# Side-chain changes in a minibinder against a ChsH2 OB-fold protein

The binder covered a largely hydrophobic patch of β-sheet, an exposed strand edge and the adjoining loops on its target, a ChsH2 C-terminal OB-fold domain-containing protein from Alphaproteobacteria.

Target sequence: MTETVTPVRNRLNEAFWEGAERGQLVLPHCHDSGRAFWPPSPISPFTGGAVDWRQCDPAGRVESLIVYRRAFQQSFAHLIPYGIALVALDAGLRLMVHVENPDDAGAPCVGAAVTVGFRAILPDSMPLPVISNPI

Starting binder, 71 residues: GEIEYYYLTIYQNGKKYNATLETDDDFDKQPGPTLEATVTTDDGKKLPVTVFKETYDGYVDILVVVDDENQ

Modelled complex:
Amino acid sequence: MTETVTPVRNRLNEAFWEGAERGQLVLPHCHDSGRAFWPPSPISPFTGGAVDWRQCDPAGRVESLIVYRRAFQQSFAHLIPYGIALVALDAGLRLMVHVENPDDAGAPCVGAAVTVGFRAILPDSMPLPVISNPI
Amino acid sequence: GEIEYYYLTIYQNGKKYNATLETDDDFDKQPGPTLEATVTTDDGKKLPVTVFKETYDGYVDILVVVDDENQ
């Protein structure tokens, strides 16, 4: 059996995952203020008003990073080592994203300027948000 | 519940921590995307942390932030 990384998709987050399938960072924005936010909500957390789902500039900086070294559970063994980063997007929102091969010399580090993209972590898996260094 | 261990390297504020986060099966049931916890560094020091989690079918991703770095 192949383990598959599959996000929980529902009516609140579907636009994000539709964007991920296209390689686009699509986020909920407060209609009135224009501010992006996460997690999704049917109303703005800033104003209580309407929410617009639209593409967000994927550029940001790594604020913190962890690297998984070993999993106690066998089901995670083939993913190790991999990273999770908190990215502060230039738009002012923080997003939790994956970092593959975080020990490689060119891997993003804390303070790095990065672009959020999308990549299948496993074959035939849903693309997940990932980062790489900008060129 | 069952005890689960996360073996982590945490990079924060120019510091590097090699640490273990010990969790139980209530970890996945906690409300909200964050919770307070403690990690144990490889030299035995206990650090308070905030855990941010994202749940996927088949596993939970976590991000660990060390709280109030003490002097």
């Amino acid at each position: 059996m192949t383990e598959t990384v599959t996000p929980v998709r529902n009516r609140l987050n579907e636009a994000f995952w539709e964007g991920a399938e296209r390689g686009q960072l699509v986020l909920p924005h407060c209609h009135d203020s224009g501010r992006a936010f996460w997690p999704p909500s049917p109303i703005s957390p800033f104003t209580g008003g309407a929410v617009d789902w639209r593409q967000c500039d994927p550029a940001g900086r790594v604020e913190s990073l962890i690297v998984y070294r070993r999993a106690f559970q066998q089901s995670f063994a083939h993913l190790i080592p991999y990273g999770i980063a908190l990215v502060a997007l230039d738009a002012g929102l923080r997003l939790m994203v994956h970092v593959e091969n975080p020990d490689d010399a060119g891997a993003p580090c804390v303070g790095a300027a990065v672009t959020v993209g999308f990549r299948a972590i496993l074959p035939d898996s849903m693309p997940l948000p990932v980062i790489s260094n900008p060129i | 519940g069952e005890i689960e261990y996360y073996y982590l390297t945490i990079y924060q504020n120019g510091k590097k921590y090699n640490a273990t986060l010990e969790t139980d099966d209530d970890f996945d049931k906690q409300p909200g995307p964050t919770l307070e916890a403690t990690v144990t560094t490889d030299d035995g020091k206990k650090l308070p942390v905030t855990v941010f989690k994202e749940t996927y079918d088949g596993y939970v991703d976590i991000l660990v932030v060390v709280d109030d770095e003490n002097q």

Initially, binder strand 1 paired with the backbone of target L65, V67 and R69, while binder L63, in strand 5, lay against target I66, I84, L86 and M96. All structures and outcomes were computed, and none was measured in an assay. Each variant was compared with the parent sequence, meaning the best design up to that point.

1. Following the loop changes E54->K and Y56->R, the complex was predicted to be less stable. Binder E54 had rested on target M96, and binder Y56 on target L128. Neither replacement could be placed reliably, so the contacts offered no explanation. The pair was dropped.

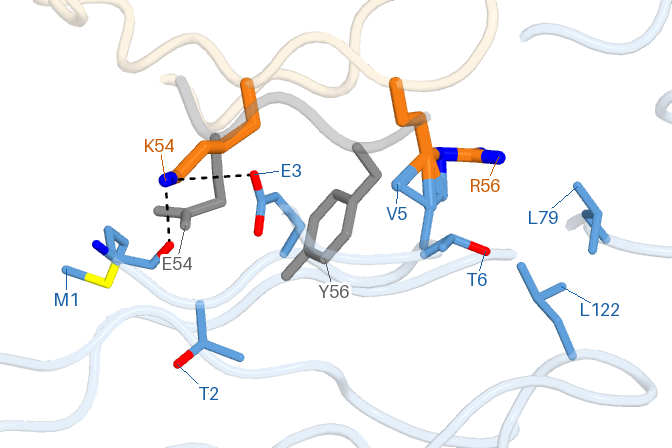
E54->K and Y56->R, with old side chains gray, new ones orange, and target residues including E3, V5, T6, L79 and L122 blue. Here and below, any dashes link polar atoms that lie close in one sampled model; the discussion ignores those that don't recur across predictions.

2. The D61->Y variant's modelled grip on the target was far tighter than before. In this binder loop, aspartate had touched target I84 and hydrogen-bonded to H98. Tyrosine contacted target F76, I84, M96, V97, H98 and P129 and hydrogen-bonded to the P129 backbone. Its ring probably filled a hydrophobic recess poorly suited to a small, charged group. The change was kept.

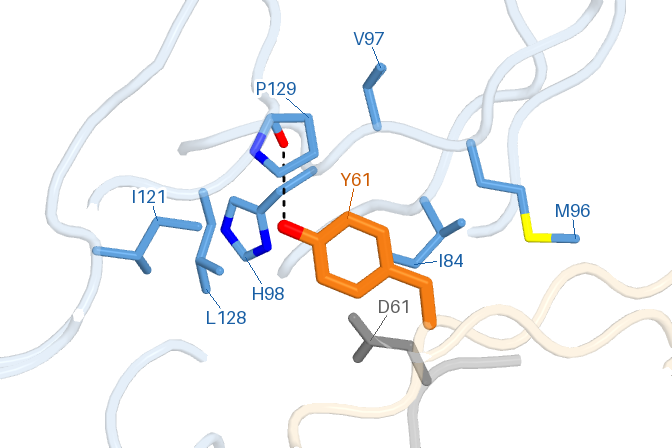
D61->Y among target I84, M96, V97, H98 and P129.

3. Taken alone, Y5->E gave a variant predicted to bind more tightly, and it was retained. Both residues at this strand 1 position made a backbone hydrogen bond to target R70, and neighbouring binder E4 now also lay against that arginine. Extra negative charge near a basic side chain may have helped.

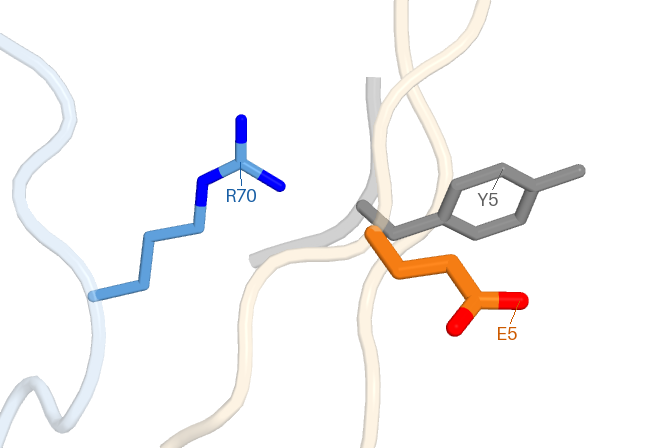
Y5->E beside target R70.

4. The variant with F52->E and V64->I was expected to bind more tightly and became the parent sequence. In binder strand 4, glutamate gave up most of phenylalanine's contact with target M96. In strand 5, the larger isoleucine reached target Y68 as well as I66. That added packing could have contributed, but neither change was tested separately.

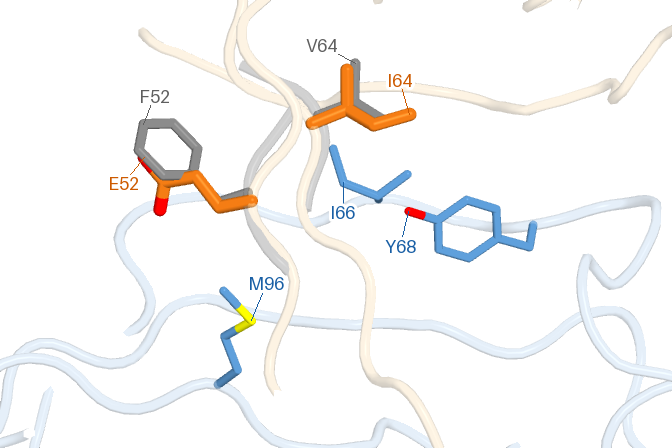
F52->E and V64->I with target I66, Y68 and M96.

5. Grafting L63->Y onto the parent sequence greatly loosened its predicted grip, and the change was rejected. Tyrosine preserved leucine's contacts with target L86 and M96, added I66 and hydrogen-bonded to S64. These additions did not explain the decline; the site may have accommodated a bulky, polar-tipped ring poorly.

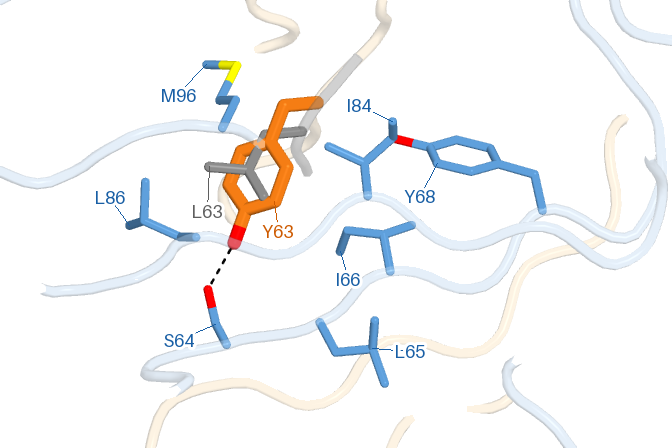
L63->Y among target S64, I66, L86 and M96.

6. Following L21->F in strand 2, the computed complex was about equally stable. Both side chains rested on target F72, suggesting that a second aromatic ring offered little beyond leucine's nonpolar surface. Leucine stayed.

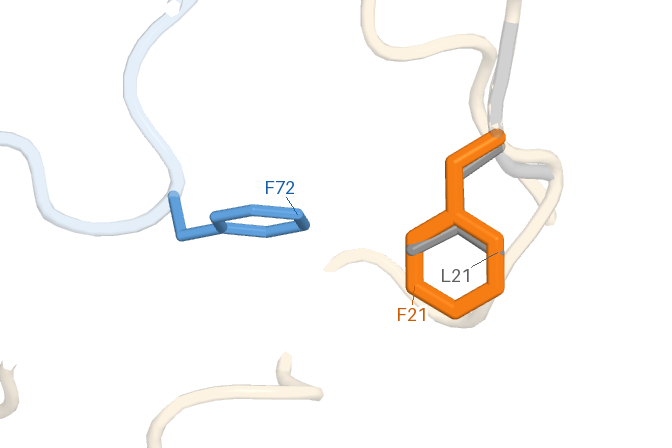
L21->F beside target F72.

7. The D25->V variant's predicted grip was essentially no tighter or looser than before. The loop aspartate had only grazed target F72, and valine made no consistent contact, as befitted a peripheral position. The change was not kept.

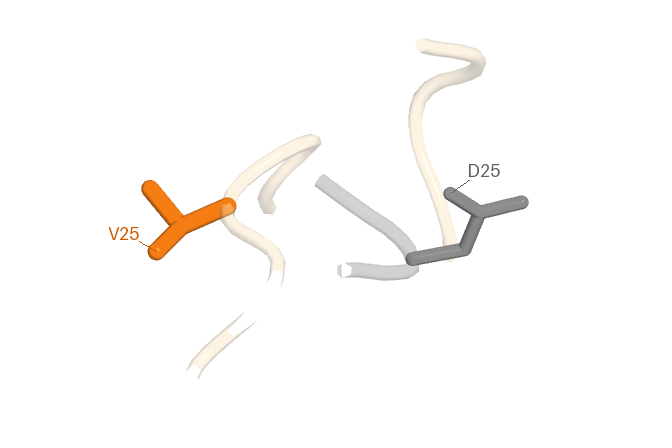
D25->V, with the old binder overlaid on the new pose and no target residue near enough to draw.

8. Taken together, I62->F and L63->G in strand 5 were predicted to weaken binding greatly, and both were discarded. Binder position 62 kept its backbone hydrogen bond to target Y68 and its contact with F72, but stopped packing against Y68. Glycine removed the side chain that had covered target L86 and M96. Either loss of hydrophobic packing could have mattered.

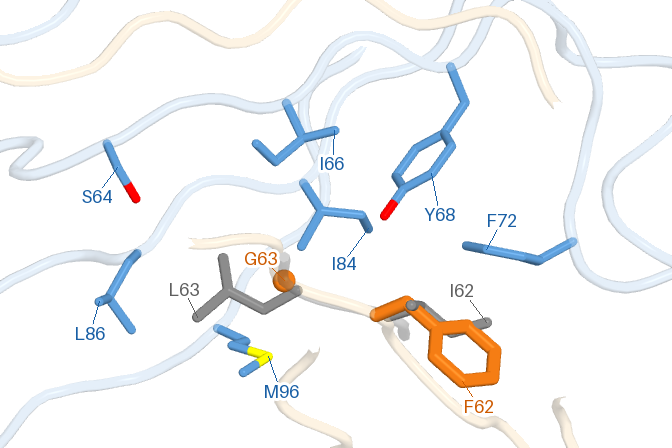
I62->F and L63->G with target I66, Y68, F72, L86 and M96.

9. The variant with Y7->F and I10->V was expected to bind far more weakly and was set aside. Binder F7 still paired with target R69, and binder V10 still touched target I66. However, binder Y11 lost its backbone hydrogen bond with target L65, so these conservative strand 1 changes may together have frayed the strand pairing.

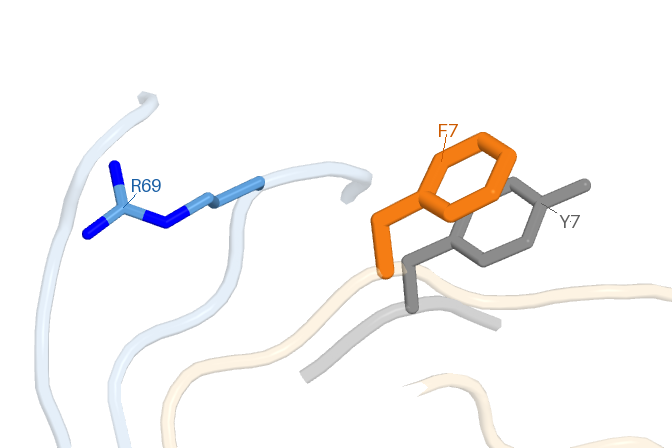
Y7->F beside target R69.

10. Grafting Y7->W and L21->Q onto the parent sequence left its modelled grip about unchanged. Tryptophan maintained the backbone pairing and added packing against target Y68, R69, R70 and F72. Glutamine largely withdrew from target F72, and binder E4 lost its salt bridge with target R70. Gains and losses may have cancelled, and neither change was adopted.

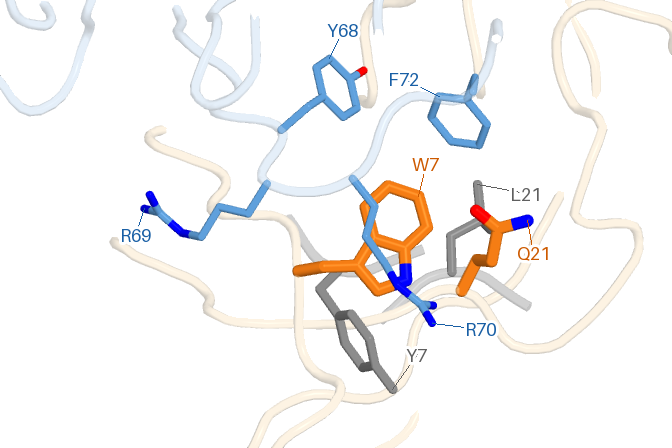
Y7->W and L21->Q with target Y68, R69, R70 and F72.

11. Following E54->D, the complex was predicted to be about as stable as before. The shorter side chain preserved both the negative charge and the contact with target M96, which probably explained the tolerance. Glutamate was retained.

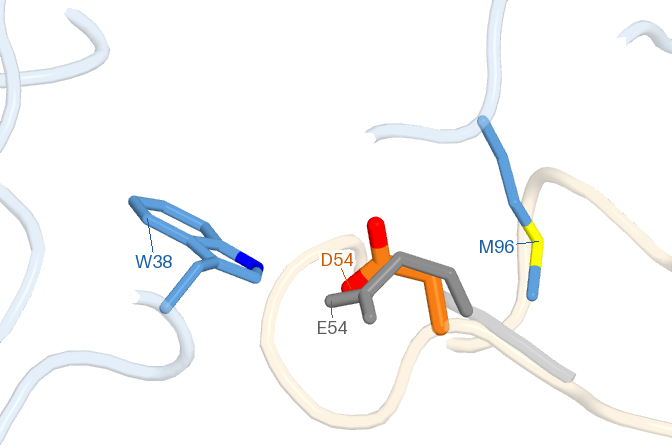
E54->D near target W38 and M96.

12. With L8->I and Y59->E, the variant's computed grip was much the same, and the parent sequence stood. Binder position 8 remained against target Y68. In the loop, binder E59 kept tyrosine's contacts with target F76, L122 and L128, lost S125 and gained a hydrogen bond to S75. A ring appeared dispensable there, at least in this combination.

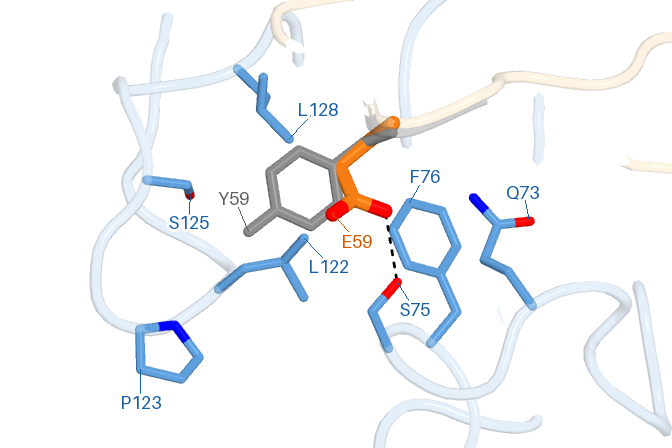
Y59->E among target S75, F76, L122, S125 and L128.

13. On its own, L63->I gave a variant predicted to bind about as tightly as the parent sequence. Isoleucine still met target L86 and M96 and also reached I84 and A85. Compared with the tyrosine result, this suggested a preference for a medium-sized aliphatic side chain. Leucine remained in place.

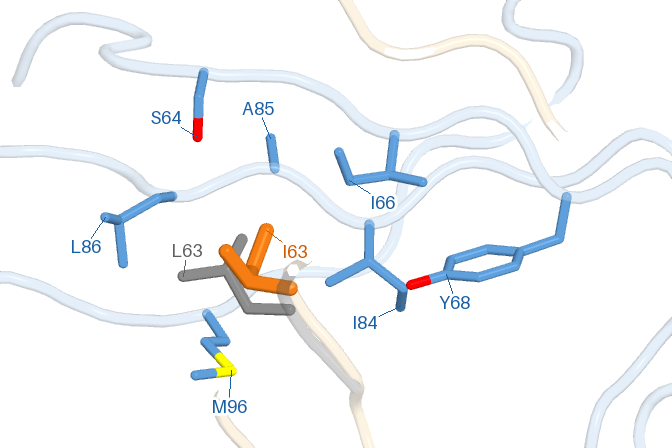
L63->I among target I84, A85, L86 and M96.

14. The T9->D variant was expected to bind roughly as tightly as before and was not carried forward. Backbone pairing with target V67 persisted, while threonine's hydrogen bond to target R69 became a salt bridge. Desolvation, or aspartate's poorer fit to β-strands, may have offset the charge attraction.

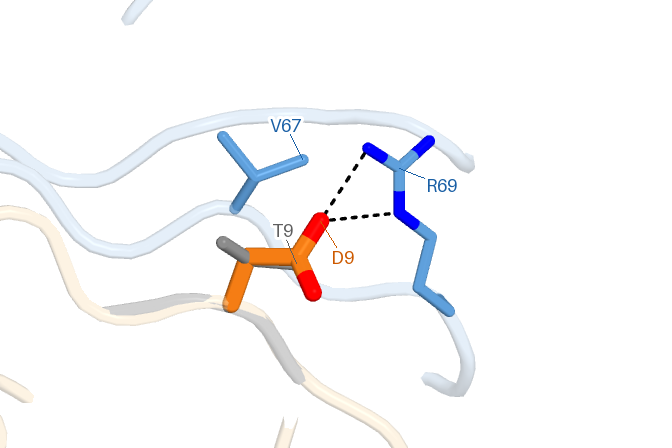
T9->D beside target V67 and R69.

15. Introducing V60->P and I62->F greatly loosened the predicted grip, and both were rejected. Proline kept the loop valine's contacts with target Q73, but binder F62 again failed to pack against target Y68, and binder Y59 left target F76. Both variants containing I62->F thus fared badly, casting suspicion on it without isolating its effect.

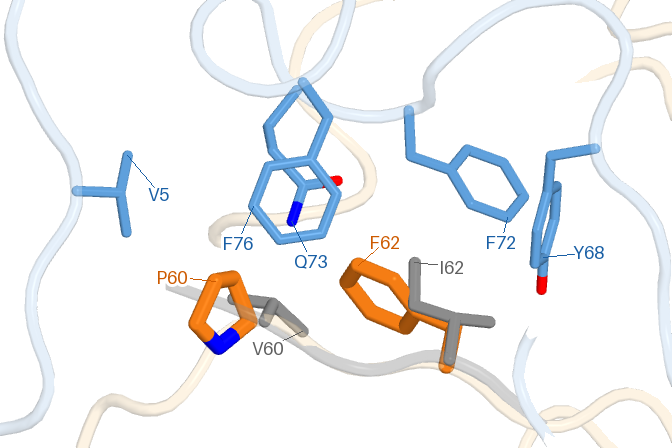
V60->P and I62->F with target Y68, F72, Q73 and F76.

16. Taken together, T23->V and D28->L were predicted to tighten binding, and both were kept. Binder position 23, in strand 2, only brushed target F72 before and after. The loop aspartate had contacted target F72 and Q73, whereas leucine contacted F72 alone. Less polar surroundings for that ring plausibly helped, although the credit could not be divided.

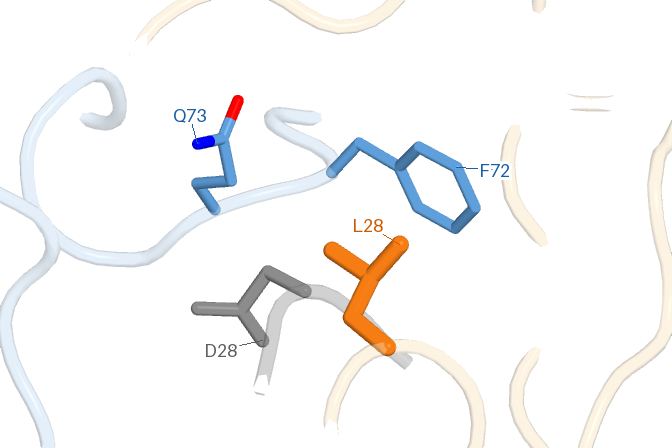
D28->L beside target F72 and Q73.

17. The V60->A variant was expected to bind more weakly, so valine stayed. Alanine preserved the backbone hydrogen bond to target Q73 but lost valine's packing against target T6, P7 and L128. A methyl group was probably too small to span that surface.

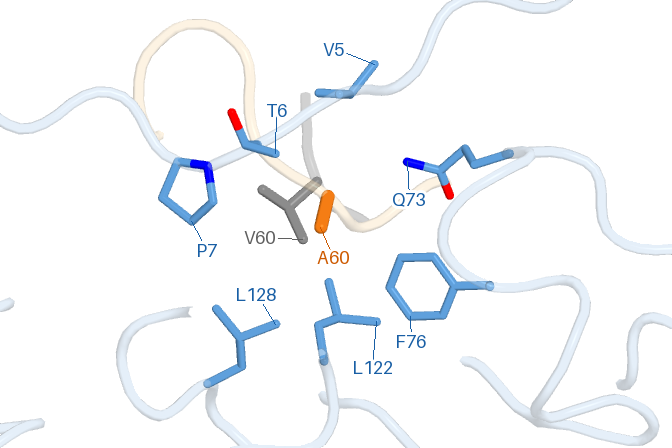
V60->A among target T6, P7, Q73 and L128.

The best design overall was variant 16, which carried Y5->E, T23->V, D28->L, F52->E, D61->Y and V64->I. Its interface was modelled with confidence, and its predicted binding was far better than that of the starting binder.

Final sequence: GEIEEYYLTIYQNGKKYNATLEVDDDFLKQPGPTLEATVTTDDGKKLPVTVEKETYDGYVYILIVVDDENQ

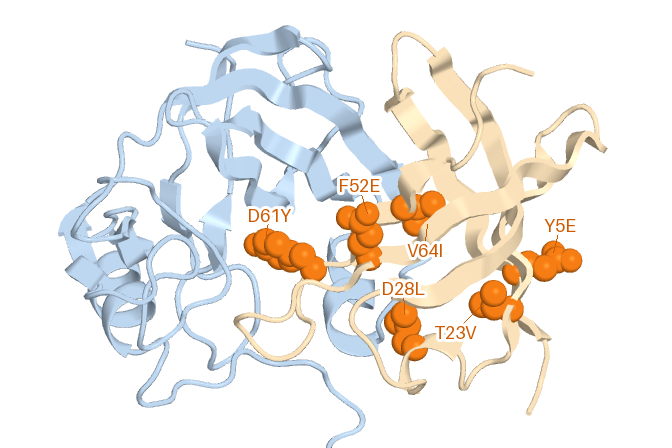
The final complex, with the target pale blue, the binder pale orange and side chains that differ from the start as orange spheres.

Overall, the predictions favored strand pairing supported by well-fitted hydrophobic side chains. Binder positions 7, 9 and 11 supplied backbone hydrogen bonds along the target edge from L65 to R70, with acidic binder residues 4 and 5 beside target R70. Binder position 61 did far better with tyrosine than aspartate, reaching across the target sheet to P129. Binder position 63 suited leucine or isoleucine, and position 60 preferred valine to alanine. Paired changes also supported isoleucine at binder positions 62 and 64 and nonpolar residues around target F72.

The predictions argued against tyrosine at binder position 63 and against trimming position 60. They also disfavored, as combinations, basic residues at binder positions 54 and 56, Y7->F with I10->V, and I62->F with either L63->G or V60->P.